# A nanobody interface, side chain by side chain

The target is a protein adenylyltransferase from Methanosarcinaceae.

Target sequence: MEGRHIIMHDMKVLIKQHRNEIRQMFKAEIIGIFGSYARGEQKADSDVDVLVNFDDGATLFDLVGLGDYLEEILGIPVDVVSMRALHPMMRDDVLRELVAL

Starting nanobody, numbered sequentially along its chain: QVQLQESGGGLVQAGGSLRLSCTTSGFTSSISAYSWFRQAPGEEREFVGAIRLRRGRTYYADSVKGRFTISRDNAKNTFYLQMNSLKTEDTAVYYCAASTVLGAPIRYPESYEYWGQGTQVTVSS

Backbone model:
């Protein structure tokens, strides 16, 4: 898989196409993308930071599984960040740069 | 109740290598991620790299990718930063840190509850 040329538009399309599967399999809703991809500063080997809202019944298995799933469909390294895990002091910074899906 | 201690800093010439160690103690079973940050005088603390323990994934700042590697030795409660091809801009105090919060954003200092005291790395030209 040649994921080093994926761009923001392609990622949004792929994630949206899998939205129902992500909800059903991992009890999760993708909120958006932040970090270097959101700022247009990504390099070929950059990770994509994905902000996720997990349902109350979600466990660590859902978080781990979603990370692996997104890496598979996007073909690039992925870091899954939980909305509930945002410290108040950094929440505004993350949300300010967020590219909503 | 988690304690972190860095070691291995020092003076090295550009192009050289150093390995930093972070020894951990206390109730470390709750830790979800370990990271390294660095801070040069007059600058903000900068993310260097991290490991998320549950997925077993390592992540790096773009400025250090390909040169720095994080690894762990669970038997010694230690994780490492192997720094190769050092540049003068790598000069900083290096801190190890730990987070107990699953899914916290690893590139932000605010995600980490526990910090070491820092070890100085100086890269001379």
């Amino acid at each position: 898989m040649e994921g080093r040329h994926i761009i923001m538009h392609d990622m949004k399309v792929l994630i949206k196409q899998h939205r129902n599967e992500i909800r059903q399999m991992f009890k999760a809703e993708i909120i958006g993308i932040f970090g270097s991809y959101a700022r247009g500063e990504q390099k070929a080997d950059s990770d994509v930071d994905v902000l996720v809202n997990f349902d109350d019944g979600a466990t660590l298995f859902d978080l781990v599984g979603l990370g692996d799933y997104l890496e598979e469909i996007l073909g690039i390294p992925v870091d899954v960040v939980s909305m509930r895990a945002l410290h108040p002091m950094m929440r505004d910074d993350v949300l300010r740069e967020l590219v909503a899906l | 109740q988690v304690q972190l201690q860095e070691s291995g800093g020092g003076l090295v010439q550009a192009g050289g290598s150093l390995r930093l160690s972070c020894t951990t103690s206390g109730f470390t079973s709750s830790i979800s991620a370990y990271s390294w940050f660095r801070q040069a005088p007059g600058e903000e603390r900068e993310f260097v790299g991290a490991i998320r323990l549950r997925r077993g994934r390592t992540y790096y700042a773009d400025s250090v990718k390909g040169r720095f590697t994080i690894s762990r030795d669970n038997a010694k409660n230690t994780f490492y930063l192997q720094m190769n091809s050092l540049k003068t801009e790598d000069t900083a105090v290096y801190y190890c840190a730990a987070s107990t919060v699953l899914g916290a954003p690893i590139r932000y200092p605010e995600s980490y509850e526990y910090w070491g005291q820092g070890t100085q790395v100086t890269v001379s030209s």

Every structure and outcome here comes from computed predictions of the interface, not from measurement.

## The CDR loops and the target's strands

The first mutant changes the binder's arginine 52 to leucine. This CDR2 arginine rests against target Asp79 and forms a salt bridge with it. The replacement is predicted to weaken binding greatly. No reliable bound arrangement emerges, plausibly because leucine leaves the aspartate without a charged partner. The starting design remains the running best.

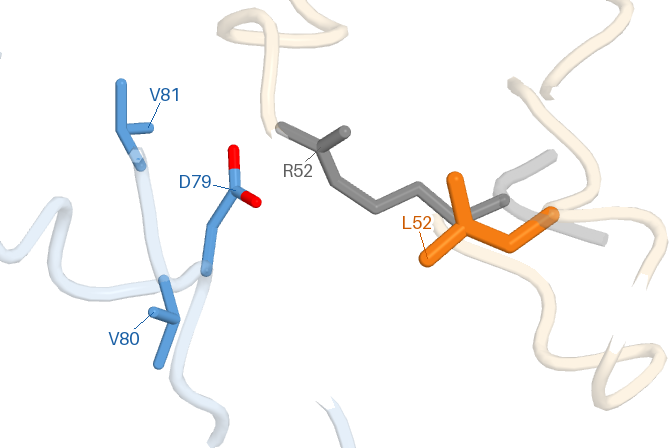
Arginine 52 to leucine, with the old side chain gray, the new one orange, and target Asp79, Val80 and Val81 blue. In every panel, a dashed line is a polar contact in that particular model; the discussion ignores those that don't recur across predictions.

Next come arginine 54 to phenylalanine in CDR2 and glycine 103 to leucine in CDR3. The arginine only grazes target Val64, while the glycine shares a backbone hydrogen bond with target Ser82. This mutant is expected to be a stronger binder and becomes the running best. Binder Phe54 settles against target Leu60. Binder Leu103 keeps the backbone bond and touches the target's own Phe54, Leu63, Val81 and Ser82. Added hydrophobic contact may outweigh the loss of binder Lys65's salt bridge to target Asp45 and binder Leu102's contact with target Leu60, but this comparison cannot apportion credit.

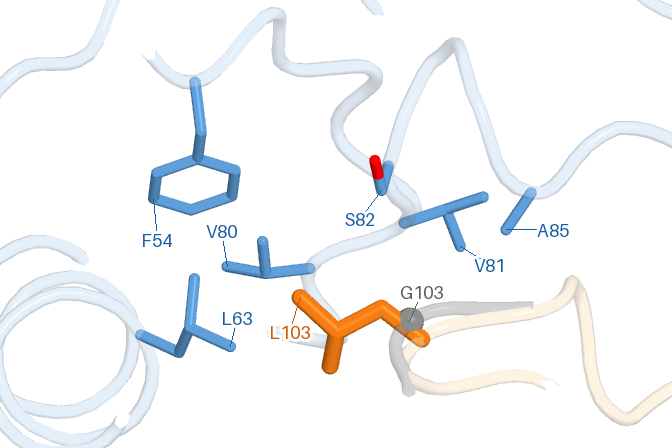
Glycine 103 to leucine, beside the target's Phe54, Leu63, Val81 and Ser82.

Changing arginine 107 to leucine alters a CDR3 residue that forms a salt bridge with target Asp47. Predicted binding falls sharply. The nanobody cannot be placed with confidence, which suggests that this charge pair helps anchor the loop.

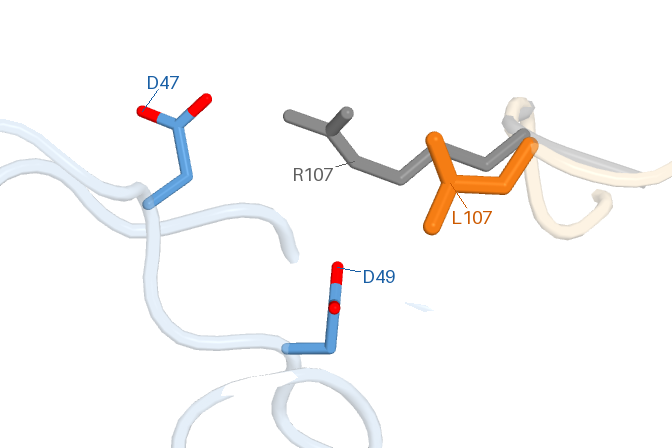
Arginine 107 to leucine, overlaid on the earlier design's pose near target Asp47 and Asp49.

The following mutant returns leucine 103 to glycine, removing the side chain that lies against target Phe54, Leu63, Val81 and Ser82. This is predicted to strengthen binding and is carried forward. The backbone bond to target Ser82 survives, binder Leu102 regains target Leu60, binder Arg52 presses against target Asp79, and binder Arg55 bonds to the backbone of target Gly67. Glycine probably lets its neighbors seat better. The running best now differs from the start only by Phe54, so that replacement is favorable by itself.

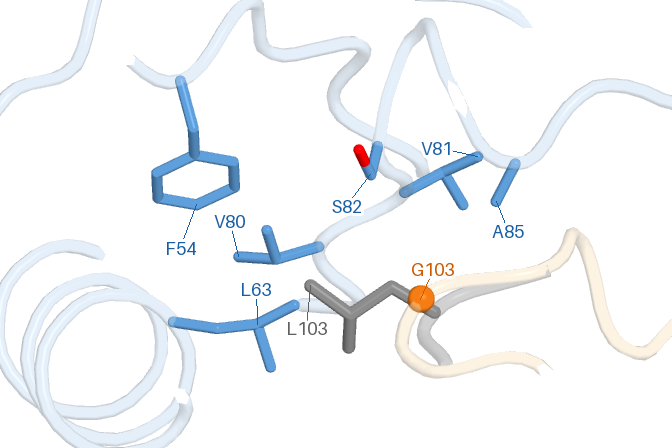
Leucine 103 to glycine, beside the target's Phe54, Leu63, Val81 and Ser82.

## Along the target's helices

In CDR2, arginine 57 to serine shortens a side chain that forms salt bridges with target Asp68 and Glu71. Predicted binding is essentially unchanged, and the running best keeps its arginine. Serine makes no lasting contact, so these bridges seem dispensable, perhaps because binder Arg55 engages the same acids.

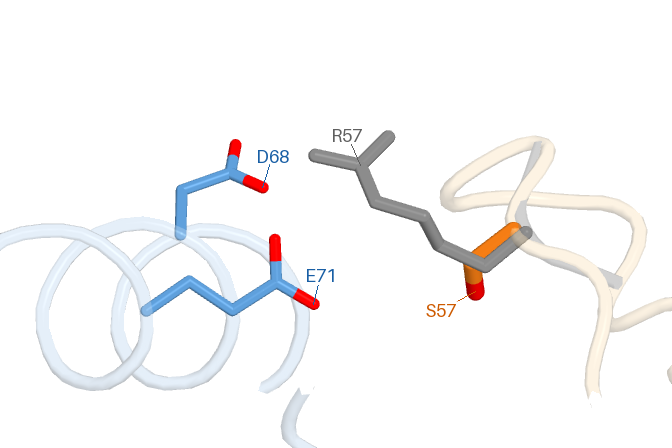
Arginine 57 to serine, with target Asp68 and Glu71.

Leucine 102 to tyrosine and alanine 104 to tyrosine arrive together in CDR3. The leucine lies against target Leu60 and Leu63, and the alanine just brushes target Val81 and Ala85. A much weaker binder is expected, with no dependable position on the target. The rings may be too bulky for this stretch of loop, though either could be responsible.

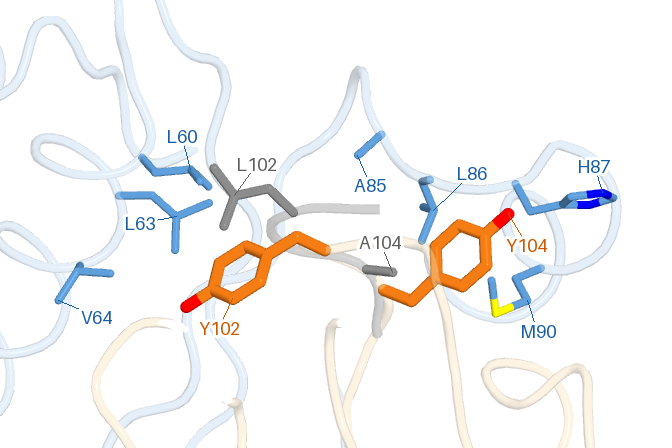
Leucine 102 and alanine 104 to tyrosine, near target Leu60, Leu63, Ala85 and Leu86.

Another CDR3 mutant combines proline 105 to alanine with glutamate 113 to aspartate. The proline nestles among target Val81, Leu86 and Met90, whereas the glutamate has no stable partner on the target. The pair is predicted to weaken binding substantially. Ala105 no longer reaches target Leu86, and CDR2 contacts shift, with binder Arg55 releasing target Gly67. Proline's ring may both fill the hydrophobic patch and stiffen the loop, but its effect is mixed here with that of Asp113.

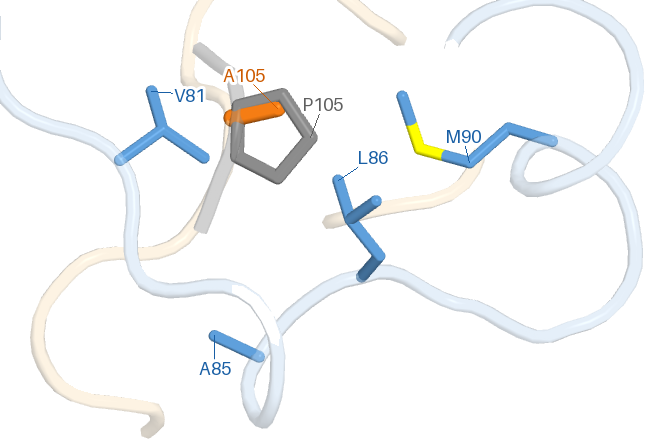
Proline 105 to alanine, among target Val81, Ala85, Leu86 and Met90.

Back in CDR2, the replacement is arginine 55 to asparagine. The arginine lies along target Val64 and Gly67, hydrogen-bonds to the target backbone at Gly67 and Val78, and forms salt bridges with target Asp68 and Glu71. The mutant is expected to bind more weakly. Asn55 holds no steady contact, and binder Tyr59 loses its bond to target Val78. Asparagine can donate hydrogen bonds, but apparently lacks the necessary reach and charge.

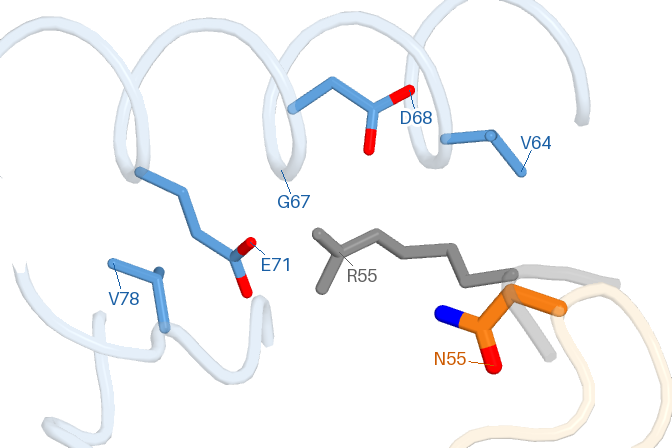
Arginine 55 to asparagine, facing target Val64, Gly67, Asp68, Glu71 and Val78.

## The C-terminal side of CDR3

Tyrosine 108 to tryptophan enlarges a binder ring that rests on target Met90 and Val94. Binding is predicted to stay about level, so the tyrosine remains. Tryptophan keeps those partners and also reaches target Phe34. The site seems to accept either aromatic ring without rewarding the extra surface.

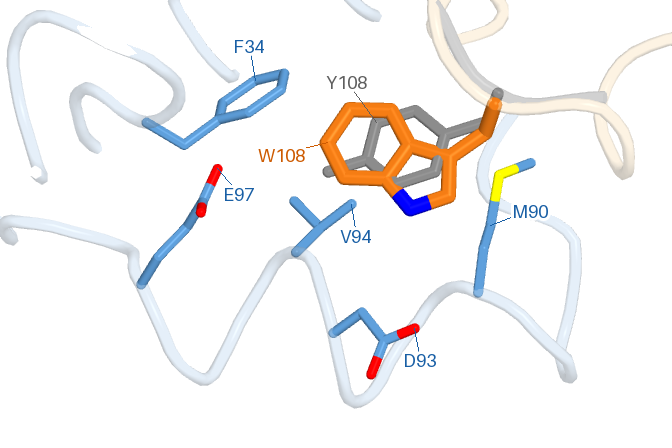
Tyrosine 108 to tryptophan, near target Phe34, Met90 and Val94.

Glutamate 113 to aspartate now appears alone, at a binder position with no persistent target contact. The replacement is predicted to weaken binding. Aspartate makes no such contact either, so the contacts do not explain the result. The loss is smaller than when Ala105 accompanies it, suggesting that removing the proline carries its own cost.

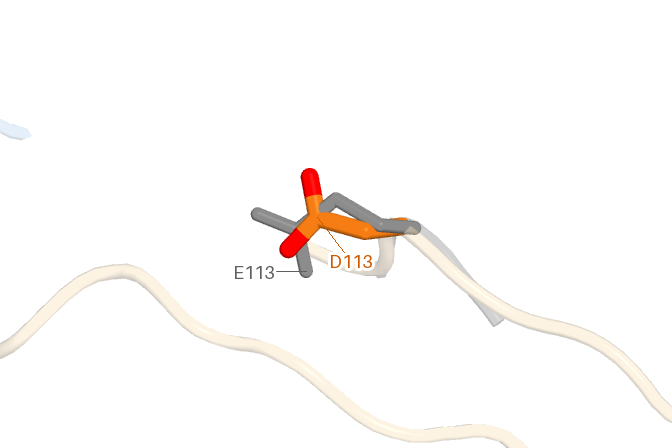
Glutamate 113 to aspartate, with no target residue close enough to draw.

## CDR2 and CDR3 across the acidic and hydrophobic patches

Arginine 52 to tyrosine is paired with glutamate 110 to asparagine. The arginine bridges to target Asp79, and the CDR3 glutamate leans on target His87. The result is expected to be a far weaker binder. Asn110 retains its partner, but Tyr52 lies against target Leu60, Leu63 and Val64, while binder Arg55 loses target Gly67 and Glu71. Giving up the Asp79 charge pair may reseat CDR2 unfavorably, although Asn110 could also contribute.

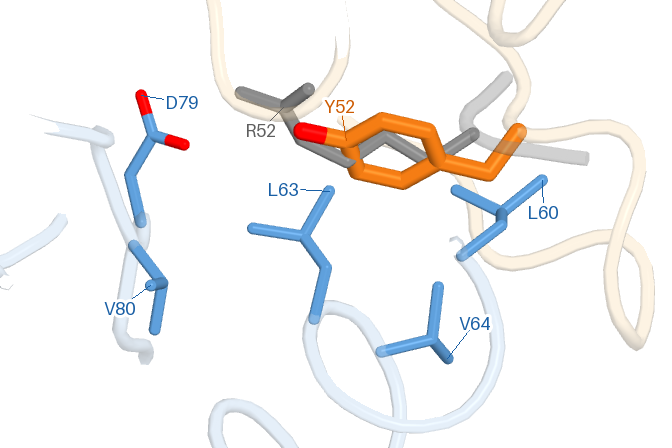
Arginine 52 to tyrosine, with the old binder overlaid on the new pose near target Leu60, Leu63, Val64 and Asp79.

With arginine 55 to tryptophan, a broad ring replaces the side chain that links the target's backbone to its Asp68 and Glu71. A large drop in binding is predicted. Trp55 touches target Leu63, Val64, Gly67 and Val80 but makes none of arginine's polar bonds, and binder Tyr59 loses its bond to target Val78. Hydrophobic bulk appears to be a poor substitute for that network.

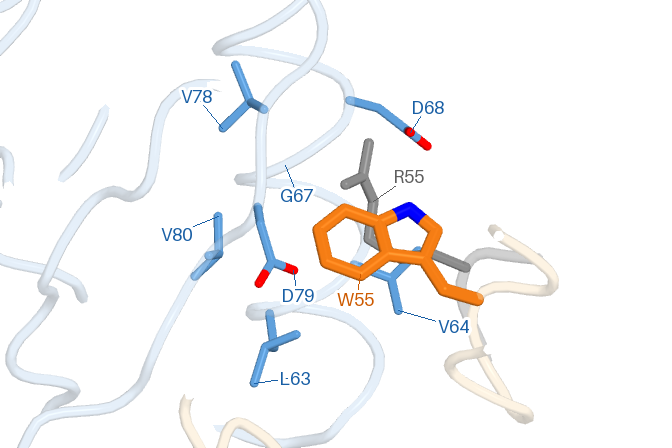
Arginine 55 to tryptophan, beside target Leu63, Val64, Gly67, Asp68 and Val80.

The next mutant carries arginine 55 to valine and tyrosine 108 to leucine. The arginine engages target Asp68, Glu71 and nearby backbone, and the tyrosine covers target Met90 and Val94. Together the replacements are predicted to weaken binding severely. Val55 only skims target Leu63 and Val64, and Leu108 keeps target Met90 alone. Neither shorter side chain spans its site, so both may share in the loss.

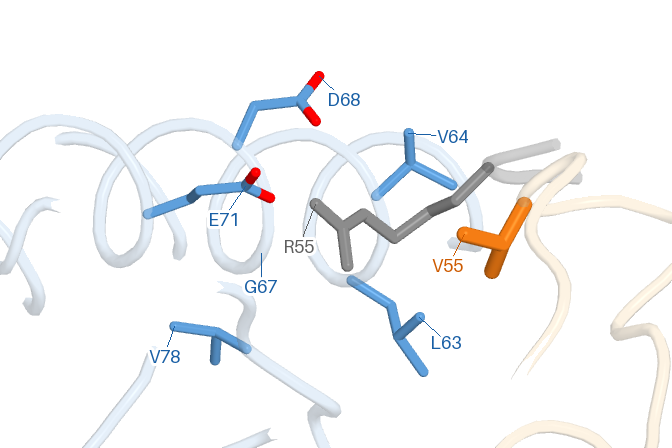
Arginine 55 to valine, near target Leu63, Val64, Asp68 and Glu71.

Arginine 52 to asparagine and alanine 104 to tryptophan change the partner of target Asp79 and a small residue lightly touching target Val81 and Ala85. Much weaker binding is expected, and no convincing complex forms in the model. A lost salt bridge and crowding in CDR3 are both plausible causes that this mutant cannot separate.

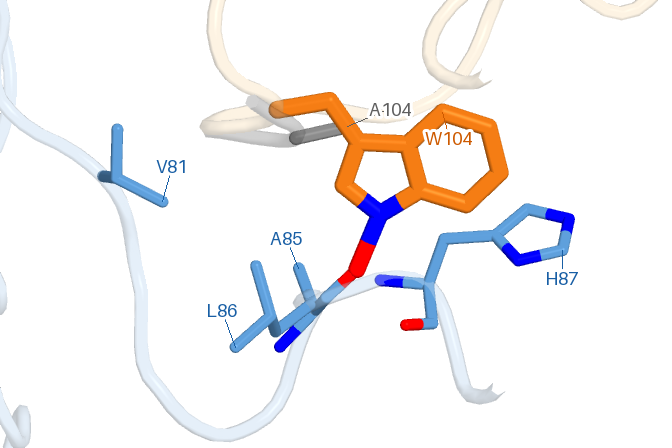
Alanine 104 to tryptophan, beside target Val81, Ala85, Leu86 and His87.

Arginine 55 to glycine removes the side chain reaching target Asp68 and Glu71, while proline 105 to threonine replaces the ring set among target Val81, Leu86 and Met90. The prediction is a far weaker binder. Gly55 has no lasting contact, and Thr105 touches target Phe34 and Val81 but leaves Leu86 and Met90. Polar and hydrophobic anchoring probably both suffer.

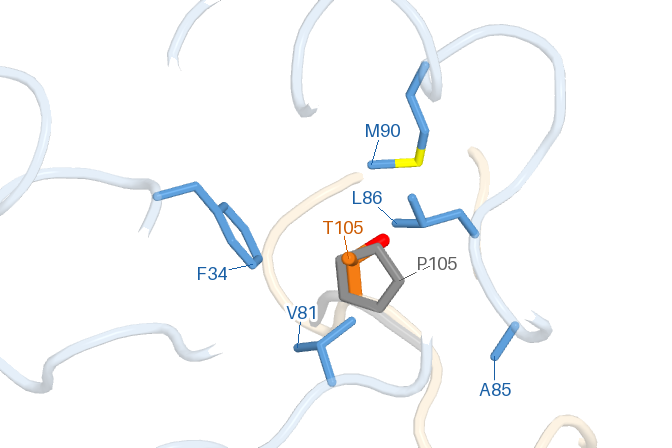
Proline 105 to threonine, among target Phe34, Val81, Leu86 and Met90.

Arginine 55 to lysine comes with arginine 107 to tyrosine. The former arginine bonds to the target's backbone, Asp68 and Glu71, and the latter pairs with target Asp47. Predicted binding weakens greatly. Lys55 keeps target Val64 and Asp68 but loses Glu71 and the backbone bonds, and Tyr107 scarcely reaches target Asp47 and Asp49. Lysine's amine seems unable to reproduce the spread of arginine's guanidinium group, though the lost bridge at position 107 may matter as much.

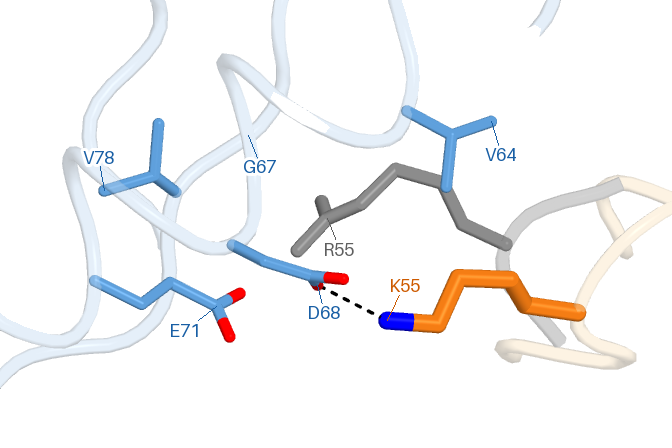
Arginine 55 to lysine, facing target Val64, Gly67, Asp68, Glu71 and Val78.

Within CDR2, leucine 53 to valine joins arginine 57 to serine. The leucine has no steady target contact, and the arginine bridges to target Asp68 and Glu71. This mutant is predicted to strengthen binding, and both replacements enter the running best. Neither new residue holds on to the target, and binder Arg52 keeps its salt bridge to target Asp79 with less packing. Since Ser57 alone makes little difference, the gain probably comes from Val53 or the combination, but the contacts do not show why.

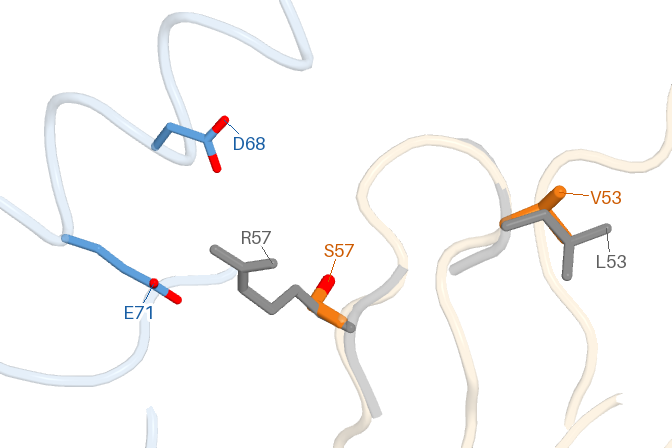
Arginine 57 to serine and leucine 53 to valine, with target Asp68 and Glu71.

## The target strand from Val78 to Ser82

Tyrosine 59 to phenylalanine is combined with glycine 103 to isoleucine. The CDR2 tyrosine lies against target Asp47, Val78 and Asp79, hydrogen-bonding to Asp79 and the Val78 backbone, while the glycine bonds to target Ser82. The mutant is expected to bind far more weakly. Phe59 preserves the packing but, lacking a hydroxyl, loses the hydrogen bonds. Ile103 keeps its backbone bond and touches target Phe54, Leu63 and Ser82, as binder Leu102 loses target Leu60. Either disturbance could account for the decline.

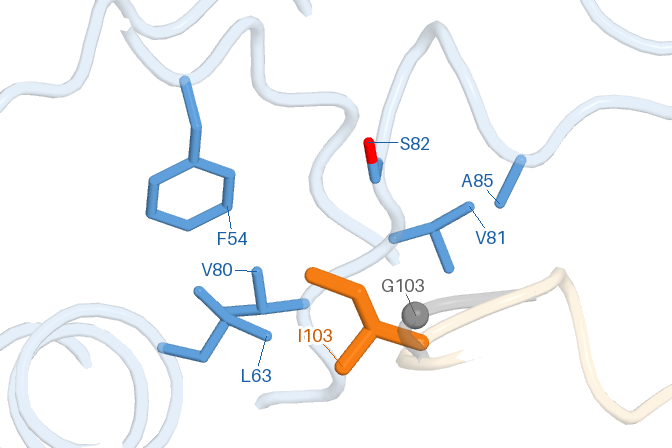
Glycine 103 to isoleucine, beside the target's Phe54, Leu63, Val81 and Ser82.

Glycine 103 to threonine puts a small polar side chain where the binder meets target Ser82 through backbone alone. This is predicted to weaken binding greatly. Thr103 adds hydrogen bonds to target Ser82 and touches target Leu63 and Val81, yet binder Leu102 loses target Leu60, and binder Asp62 approaches the like-charged target Asp45. Leucine, isoleucine and threonine at position 103 all cost that Leu102 contact, suggesting that a side chain here displaces the loop.

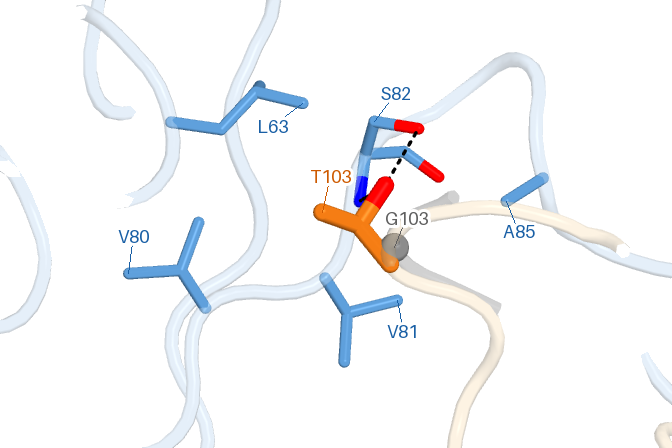
Glycine 103 to threonine, near target Leu63, Val81 and Ser82.

## The whole interface

The best design overall carries leucine 53 to valine, arginine 54 to phenylalanine and arginine 57 to serine. Its interface is modelled with confidence, and it is expected to be a much stronger binder than the start.

Final sequence: QVQLQESGGGLVQAGGSLRLSCTTSGFTSSISAYSWFRQAPGEEREFVGAIRVFRGSTYYADSVKGRFTISRDNAKNTFYLQMNSLKTEDTAVYYCAASTVLGAPIRYPESYEYWGQGTQVTVSS

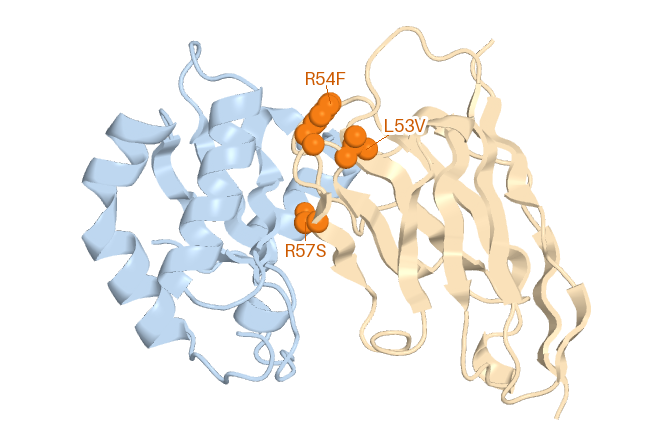
The final complex, with the target pale blue, the binder pale orange, and side chains that differ from the start as orange spheres.

Against this target, the predictions favor arginines at binder positions 52, 55 and 107. Arg52 faces target Asp79, Arg107 faces target Asp47, and Arg55 ties target Asp68 and Glu71 to nearby backbone. Binder Tyr59 extends this polar network, although its hydroxyl is never tested alone. Not every salt bridge matters, since serine serves at position 57.

On the hydrophobic surfaces, they favor binder Phe54 and Leu102 against target Leu60, binder Pro105 among target Val81, Leu86 and Met90, and tyrosine or tryptophan at position 108 over target Met90 and Val94. Glycine is preferred at 103, where the two backbones meet, and paired replacements tentatively argue for keeping 104 small. Away from the contacts, the predictions prefer binder Glu113, and Val53 alongside Ser57.

They disfavor trading the anchoring arginines for shorter or neutral side chains and adding bulk at positions 102 to 104, even when the new residue makes contacts of its own.